Designing a minibinder for von Willebrand factor A domain-containing protein 5A

The target is von Willebrand factor A domain-containing protein 5A from Muraenolepis orangiensis, possibly just one domain of it. Its binding site is mostly helical, with a few loop residues.

Target sequence: MGDGASSVESCEFDDYEESCEFDESADEPSQAPKDPMLQLVSLQRASGSWLLESPLATALGKTLQEVESSKPESVSPEVWATVLAVTWLHGFKMDAQVEWEFLAMKAVSWLHGEKVPCLTECLRAGNLLLGCQVQESSMGM

Starting binder, 64 residues: SERERREAVSRIGRAIYSFLSYVAFLVGKAEKMMGGDIRSRLRSLRLAIESIAARVLSLIYELQ

Predicted structure:
Amino acid sequence: MGDGASSVESCEFDDYEESCEFDESADEPSQAPKDPMLQLVSLQRASGSWLLESPLATALGKTLQEVESSKPESVSPEVWATVLAVTWLHGFKMDAQVEWEFLAMKAVSWLHGEKVPCLTECLRAGNLLLGCQVQESSMGM
Amino acid sequence: SERERREAVSRIGRAIYSFLSYVAFLVGKAEKMMGGDIRSRLRSLRLAIESIAARVLSLIYELQ
Repeated sequence: MGDGASSVESCEFDDYEESCEFDESADEPSQAPKDPMLQLVSLQRASGSWLLESPLATALGKTLQEVESSKPESVSPEVWATVLAVTWLHGFKMDAQVEWEFLAMKAVSWLHGEKVPCLTECLRAGNLLLGCQVQESSMGM
Repeated sequence: SERERREAVSRIGRAIYSFLSYVAFLVGKAEKMMGGDIRSRLRSLRLAIESIAARVLSLIYELQ
């Protein structure tokens, strides 16, 4: 009766399978992408902006809810997403700056055109969310 | 080693992708300032550059 009800081990074996799958499974790669910078840069739009969306939050190591709930009311979701992406690159990827510096220049150009009313506050909120201390100069200020 | 070579090529590719994306962006700015035949030619050039950049990004993903 190796399969049968005995077995606590059989149940544990079934539970192990279900636990792995039920616990969002161990192969849940979008939770922590292998290369978050590559994911981030691939999401940038031609305009230089990012959308406030789940794949962006995943690249930043956050849930979409965390990102959305941290957004200042005075700015659009697109402005918020773009500030976060630029902040993240400067806060965590300075050692690979050549790989993204022109993309960040494009993003800052887009932000300037949006005439964001409180970019300093957005940066402060982004630093708080992401756990970094990026300076205003990173936003072309 | 092969892993080290792939990583080095990937880093080079990412720099190229970043640069090409910015070049396309600059062409797009010029495009918006023009009209007529020149605007149409700038649009075609921008789209061609964007296509090349997309191919570079695809190759970077294959190197993962």

The site joins the target's Asp35 to Ser47 stretch with its Val98 to Ser109 stretch, mixing nonpolar, polar and charged side chains. The binder's first helix lies mainly along the latter stretch, and its second helix meets the former. Every structure and every effect on binding described here comes from computation, not experiment. Each variant is made from the running best, initially the starting binder, and compared with it.

The predicted binding call for L57A is a large loss. Binder Leu57, on the second helix, rests against target Ser42. Alanine probably cannot reach across that gap, although the variant has no reliable modelled pose to confirm it. Leucine stays.

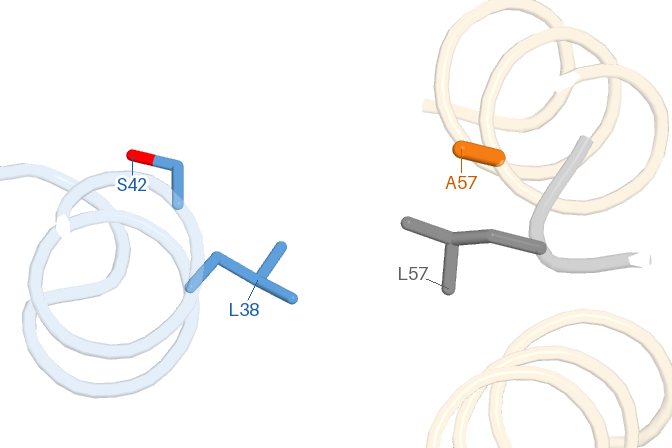
L57A beside target Leu38 and Ser42, with the old side chain gray, the new one orange and target residues blue. These views use one predicted model apiece and draw its polar contacts as dashes; some don't hold up in repeat predictions, and the text doesn't count them.

When it comes to Y61K, predicted binding gets worse. The second-helix tyrosine lies against target Leu38 and Ser42 and hydrogen-bonds to the serine, whereas lysine only grazes them. A new salt bridge between binder Arg14 and target Glu99 apparently cannot make up for the lost ring, and the substitution is dropped.

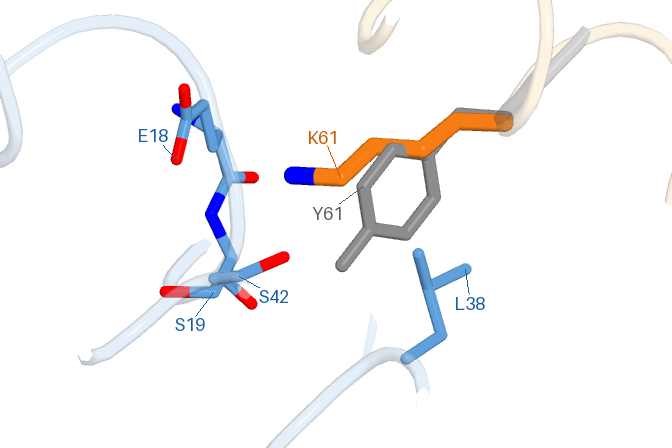
Y61K near target Leu38 and Ser42, with the old binder laid onto the new pose.

Following F25V, the modelled complex is far less stable. Binder Phe25, on the first helix, contacts target Lys106 and Ser109, and lysine's long hydrocarbon stem makes a reasonable partner for a ring. Valine, which yields no dependable pose, may be too short, so it is discarded.

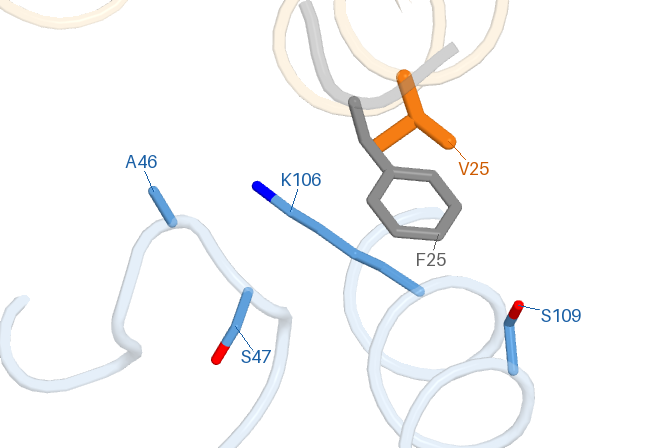
F25V with target Lys106 and Ser109.

According to the prediction, Q64H makes the binder about as good at holding the target as before. The binder's terminal glutamine hydrogen-bonds to target Asp35 and touches Leu38. Histidine contacts both without that bond, which suggests the bond is dispensable. The running best keeps glutamine.

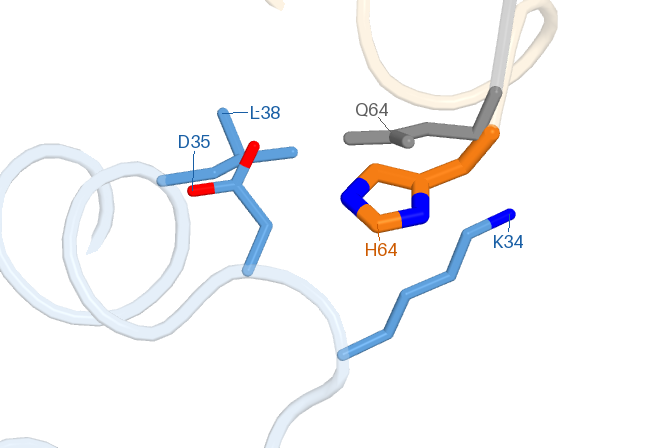
Q64H with target Lys34, Asp35 and Leu38.

The computed call for Y22N is a large loss of binding. Binder Tyr22 reaches from the first helix across target Phe102, Met105 and Lys106. The variant cannot be placed with confidence, and small, polar asparagine presumably cannot cover so broad a surface. Tyrosine is retained.

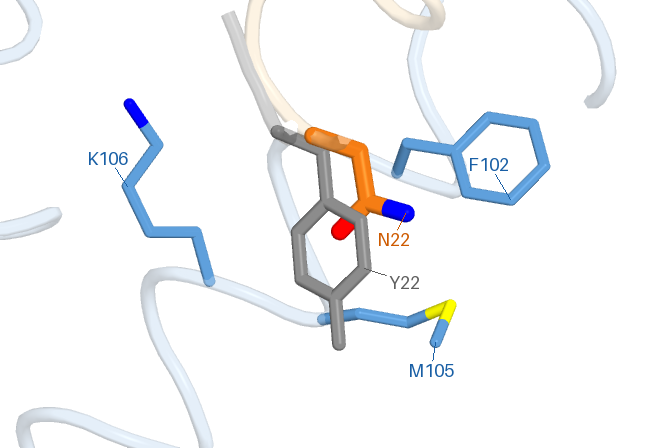
Y22N with target Phe102, Met105 and Lys106.

With E50I, predicted binding gets much worse. Binder Glu50, on the second helix, only brushes target Ala46, and the isoleucine variant has no trustworthy pose. The contacts do not explain this result, and glutamate stays.

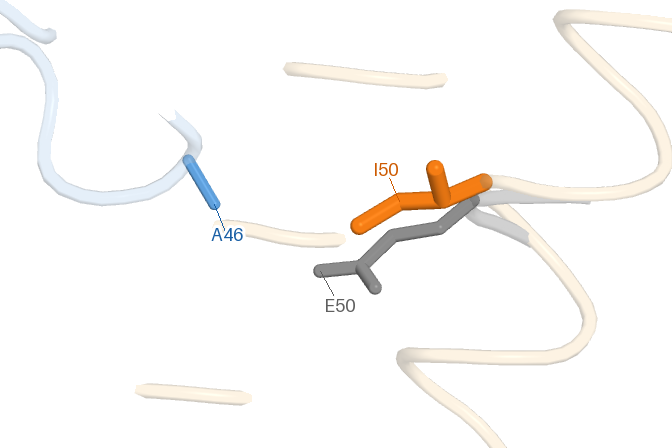
E50I near target Ala46, with the variant laid onto the earlier design's pose.

Following Y17I, the complex is expected to be much less stable. Binder Tyr17, on the first helix, leans on target Leu103, while isoleucine leaves the binder's placement uncertain. Isoleucine is hydrophobic too, so the ring's reach or shape may be what matters. The running best is unchanged.

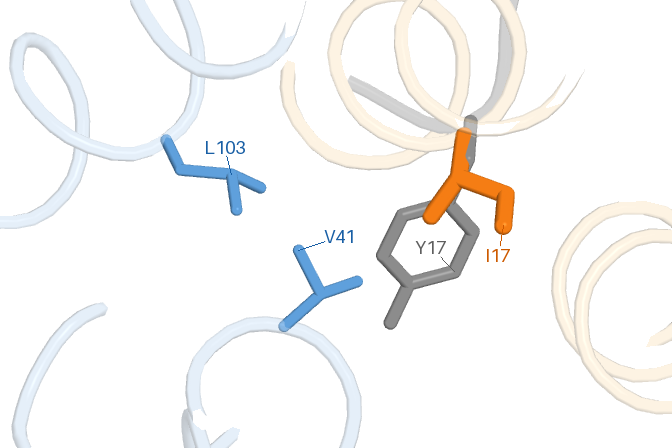
Y17I with target Val41 and Leu103.

The prediction has F25I making the binder worse at holding the target. Isoleucine keeps the contact with target Lys106 but loses Ser109. Elsewhere, binder Arg14 gains contact with target Met37 and a salt bridge to Glu99, and binder Tyr17 meets target Val41. These additions apparently fail to compensate, so phenylalanine remains.

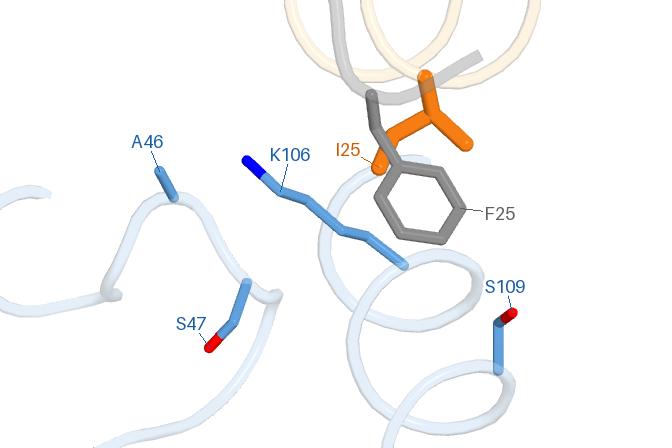
F25I with target Lys106 and Ser109.

The predicted binding call for F25L is a loss. Leucine also touches target Lys106 and misses Ser109, although binder Lys29 now hydrogen-bonds to that serine. Leucine suits helices better than valine or isoleucine, so the shared problem seems to be reach more than helix stability. It is not carried forward.

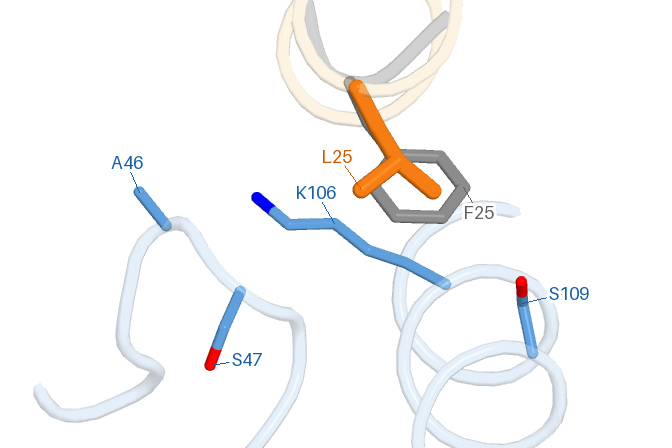
F25L with target Lys106 and Ser109.

As for S18K, computed binding gets far worse. Binder Ser18, on the first helix, sits against target Leu103 and hydrogen-bonds to the backbone of Phe102 and Leu103. So close an approach probably leaves no room for lysine, which gives no reliable pose. Serine is kept.

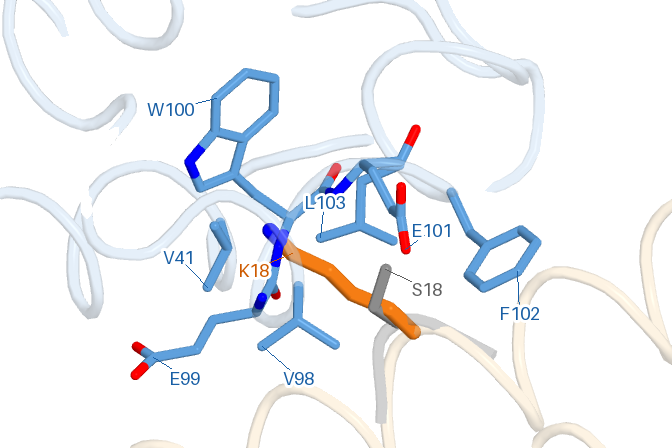
S18K near target Glu99, Phe102 and Leu103, with the variant laid onto the earlier design's pose.

After Y61G, the modelled complex is far less stable. Glycine removes the whole side chain that met target Leu38 and Ser42, and it may loosen the binder's helix as well. No convincing pose emerges, and the variant is set aside.

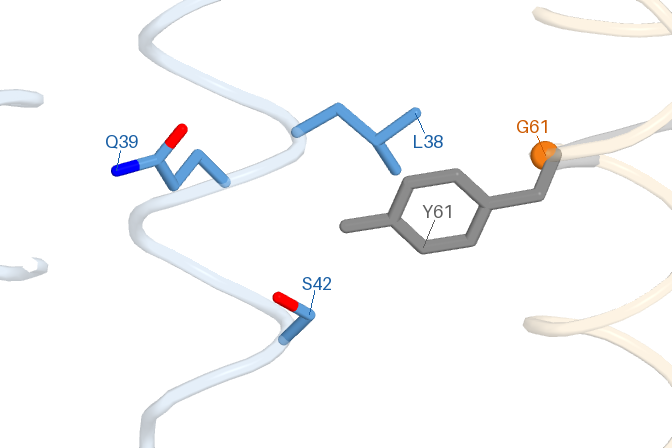
Y61G near target Leu38, Gln39 and Ser42, with the variant laid onto the earlier design's pose.

According to the prediction, Y22S makes the binder much worse at holding the target. Like asparagine, serine gives no dependable pose, supporting the inference that target Phe102, Met105 and Lys106 need a large partner. A hydroxyl alone does not appear to replace tyrosine, which stays.

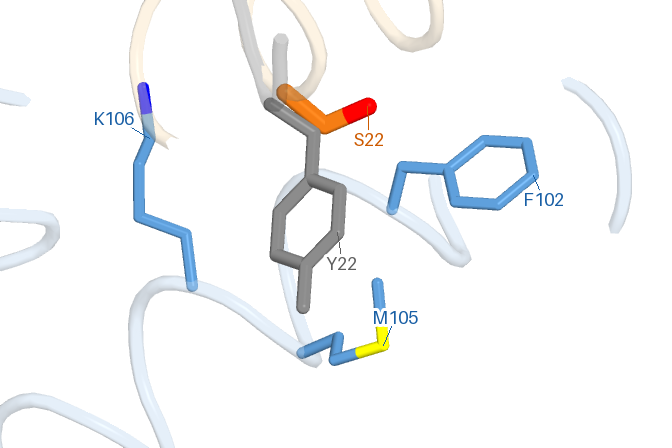
Y22S with target Phe102, Met105 and Lys106.

The predicted binding call for R14M is a large gain. Binder Arg14, on the first helix, forms a salt bridge with target Asp35 and lies against Glu99. Methionine gives up the bridge, keeps the Glu99 contact and reaches target Leu38 and Val41. A flexible, nonpolar chain plausibly suits this patch better, since a salt bridge must repay the cost of stripping water from its charges. This variant becomes the running best.

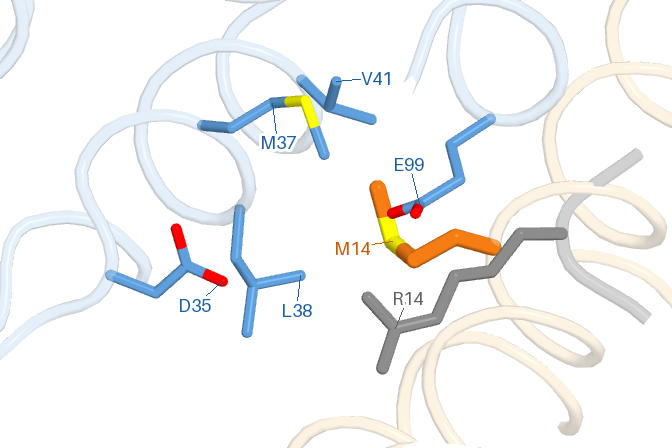
R14M with target Asp35, Leu38, Val41 and Glu99.

When F25M is added to that design, predicted binding stays about where it was. Methionine touches both target Lys106 and Ser109, as phenylalanine does, and binder Lys29 gains a hydrogen bond to the serine. This fits the idea that reach matters more here than aromaticity. The running best keeps phenylalanine.

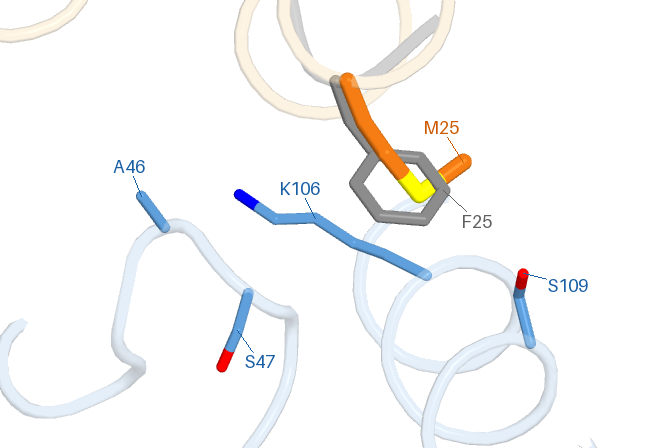
F25M with target Lys106 and Ser109.

Following F19Y, the computed complex is less stable. Either ring at this first-helix position meets target Phe102, but with tyrosine, binder Ala15 loses contact with target Val98. The added hydroxyl may disturb the local fit, and the substitution is dropped.

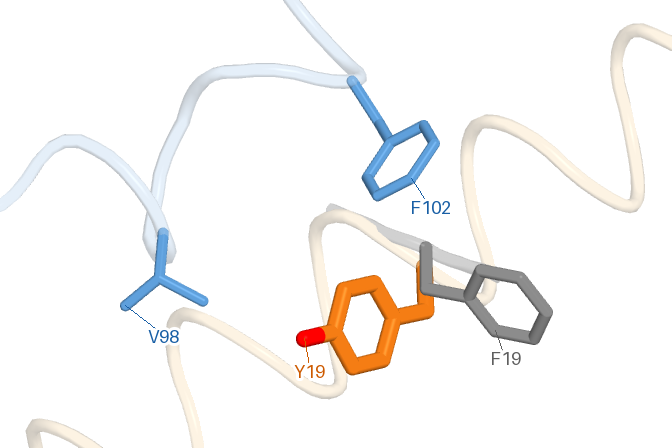
F19Y with target Val98 and Phe102.

In the prediction, F19E leaves the binder worse at holding the target. Glutamate still touches target Phe102, and binder Ala15 again parts from target Val98. Both replacements add polarity, suggesting that this spot prefers a nonpolar side chain. Phenylalanine stays.

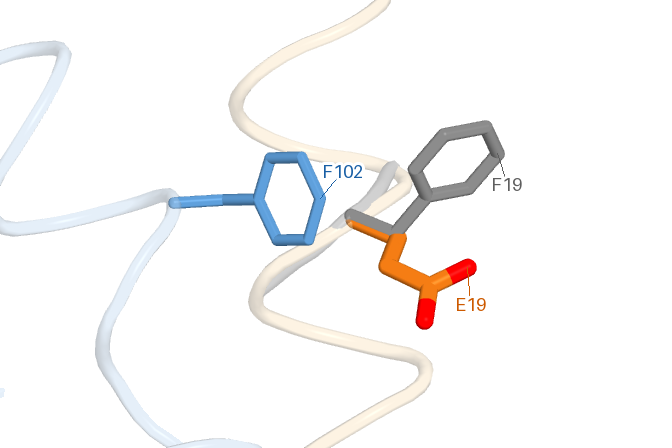
F19E with target Phe102.

The computed binding call for Y61F is a gain. Phenylalanine keeps the ring against target Leu38 and Ser42 without the hydrogen bond to the serine. Binder Ser18 trades its backbone hydrogen bond with target Phe102 for one with Glu99, binder Met14 leaves target Leu38, and binder Ala15 leaves target Val98. Together with the lysine and glycine results, this suggests that the ring is the useful part, and that removing the hydroxyl lets the binder settle differently. The substitution is carried forward.

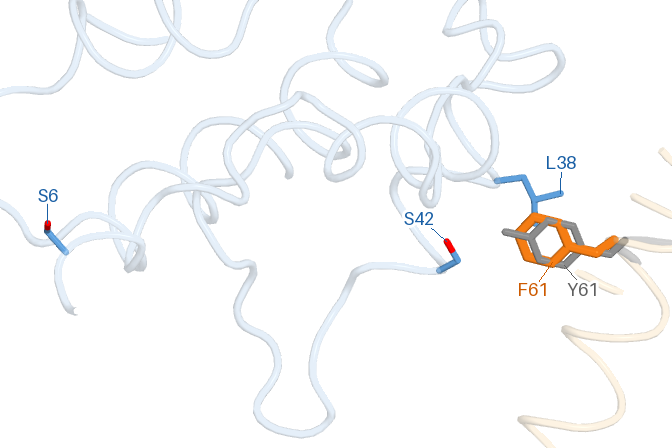
Y61F with target Leu38 and Ser42.

The overall best design is R14M+Y61F, which has a confidently modelled interface and is predicted to bind far better than the starting binder.

Final sequence: SERERREAVSRIGMAIYSFLSYVAFLVGKAEKMMGGDIRSRLRSLRLAIESIAARVLSLIFELQ

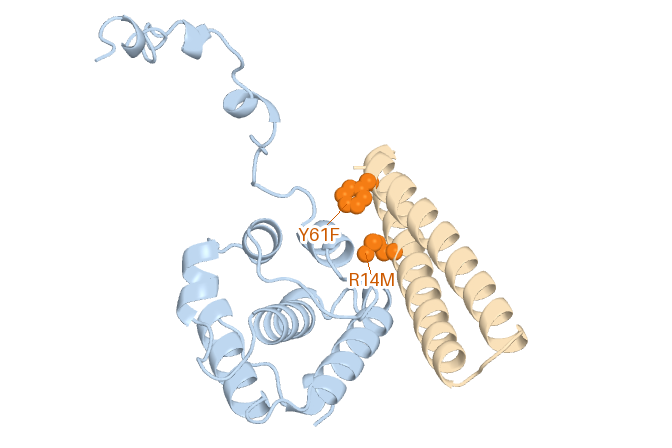
The whole final complex, with the target pale blue, the binder pale orange and the R14M+Y61F side chains as orange spheres.

Against this target, the predictions favor broad, largely nonpolar contact from both binder helices. On the first, they favor methionine at position 14 against target Val41 and Glu99, tyrosine at 17 against Val41 and Leu103, and phenylalanine at 19 against Phe102. Binder position 22 does best with a large ring across target Phe102, Met105 and Lys106, and position 25 with phenylalanine or methionine, which reach both target Lys106 and Ser109. Among these bulky residues, binder position 18 appears to need something small that can hydrogen-bond to the target's backbone, as serine does.

On the second helix, the predictions favor leucine at 57 against target Ser42 and phenylalanine at 61 against Leu38 and Ser42, along with glutamate over isoleucine at 50 for reasons that remain unclear. Binder position 64 accepts glutamine or histidine, while binder Arg11 and Ile60 make contact but are untested. The changes to avoid, on these predictions, are shrinking the large contact residues, putting lysine at binder position 18 or 61, and adding polarity at 19. A salt bridge to target Asp35 or a hydrogen bond to Ser42 need not be preserved when a nonpolar side chain fits in its place.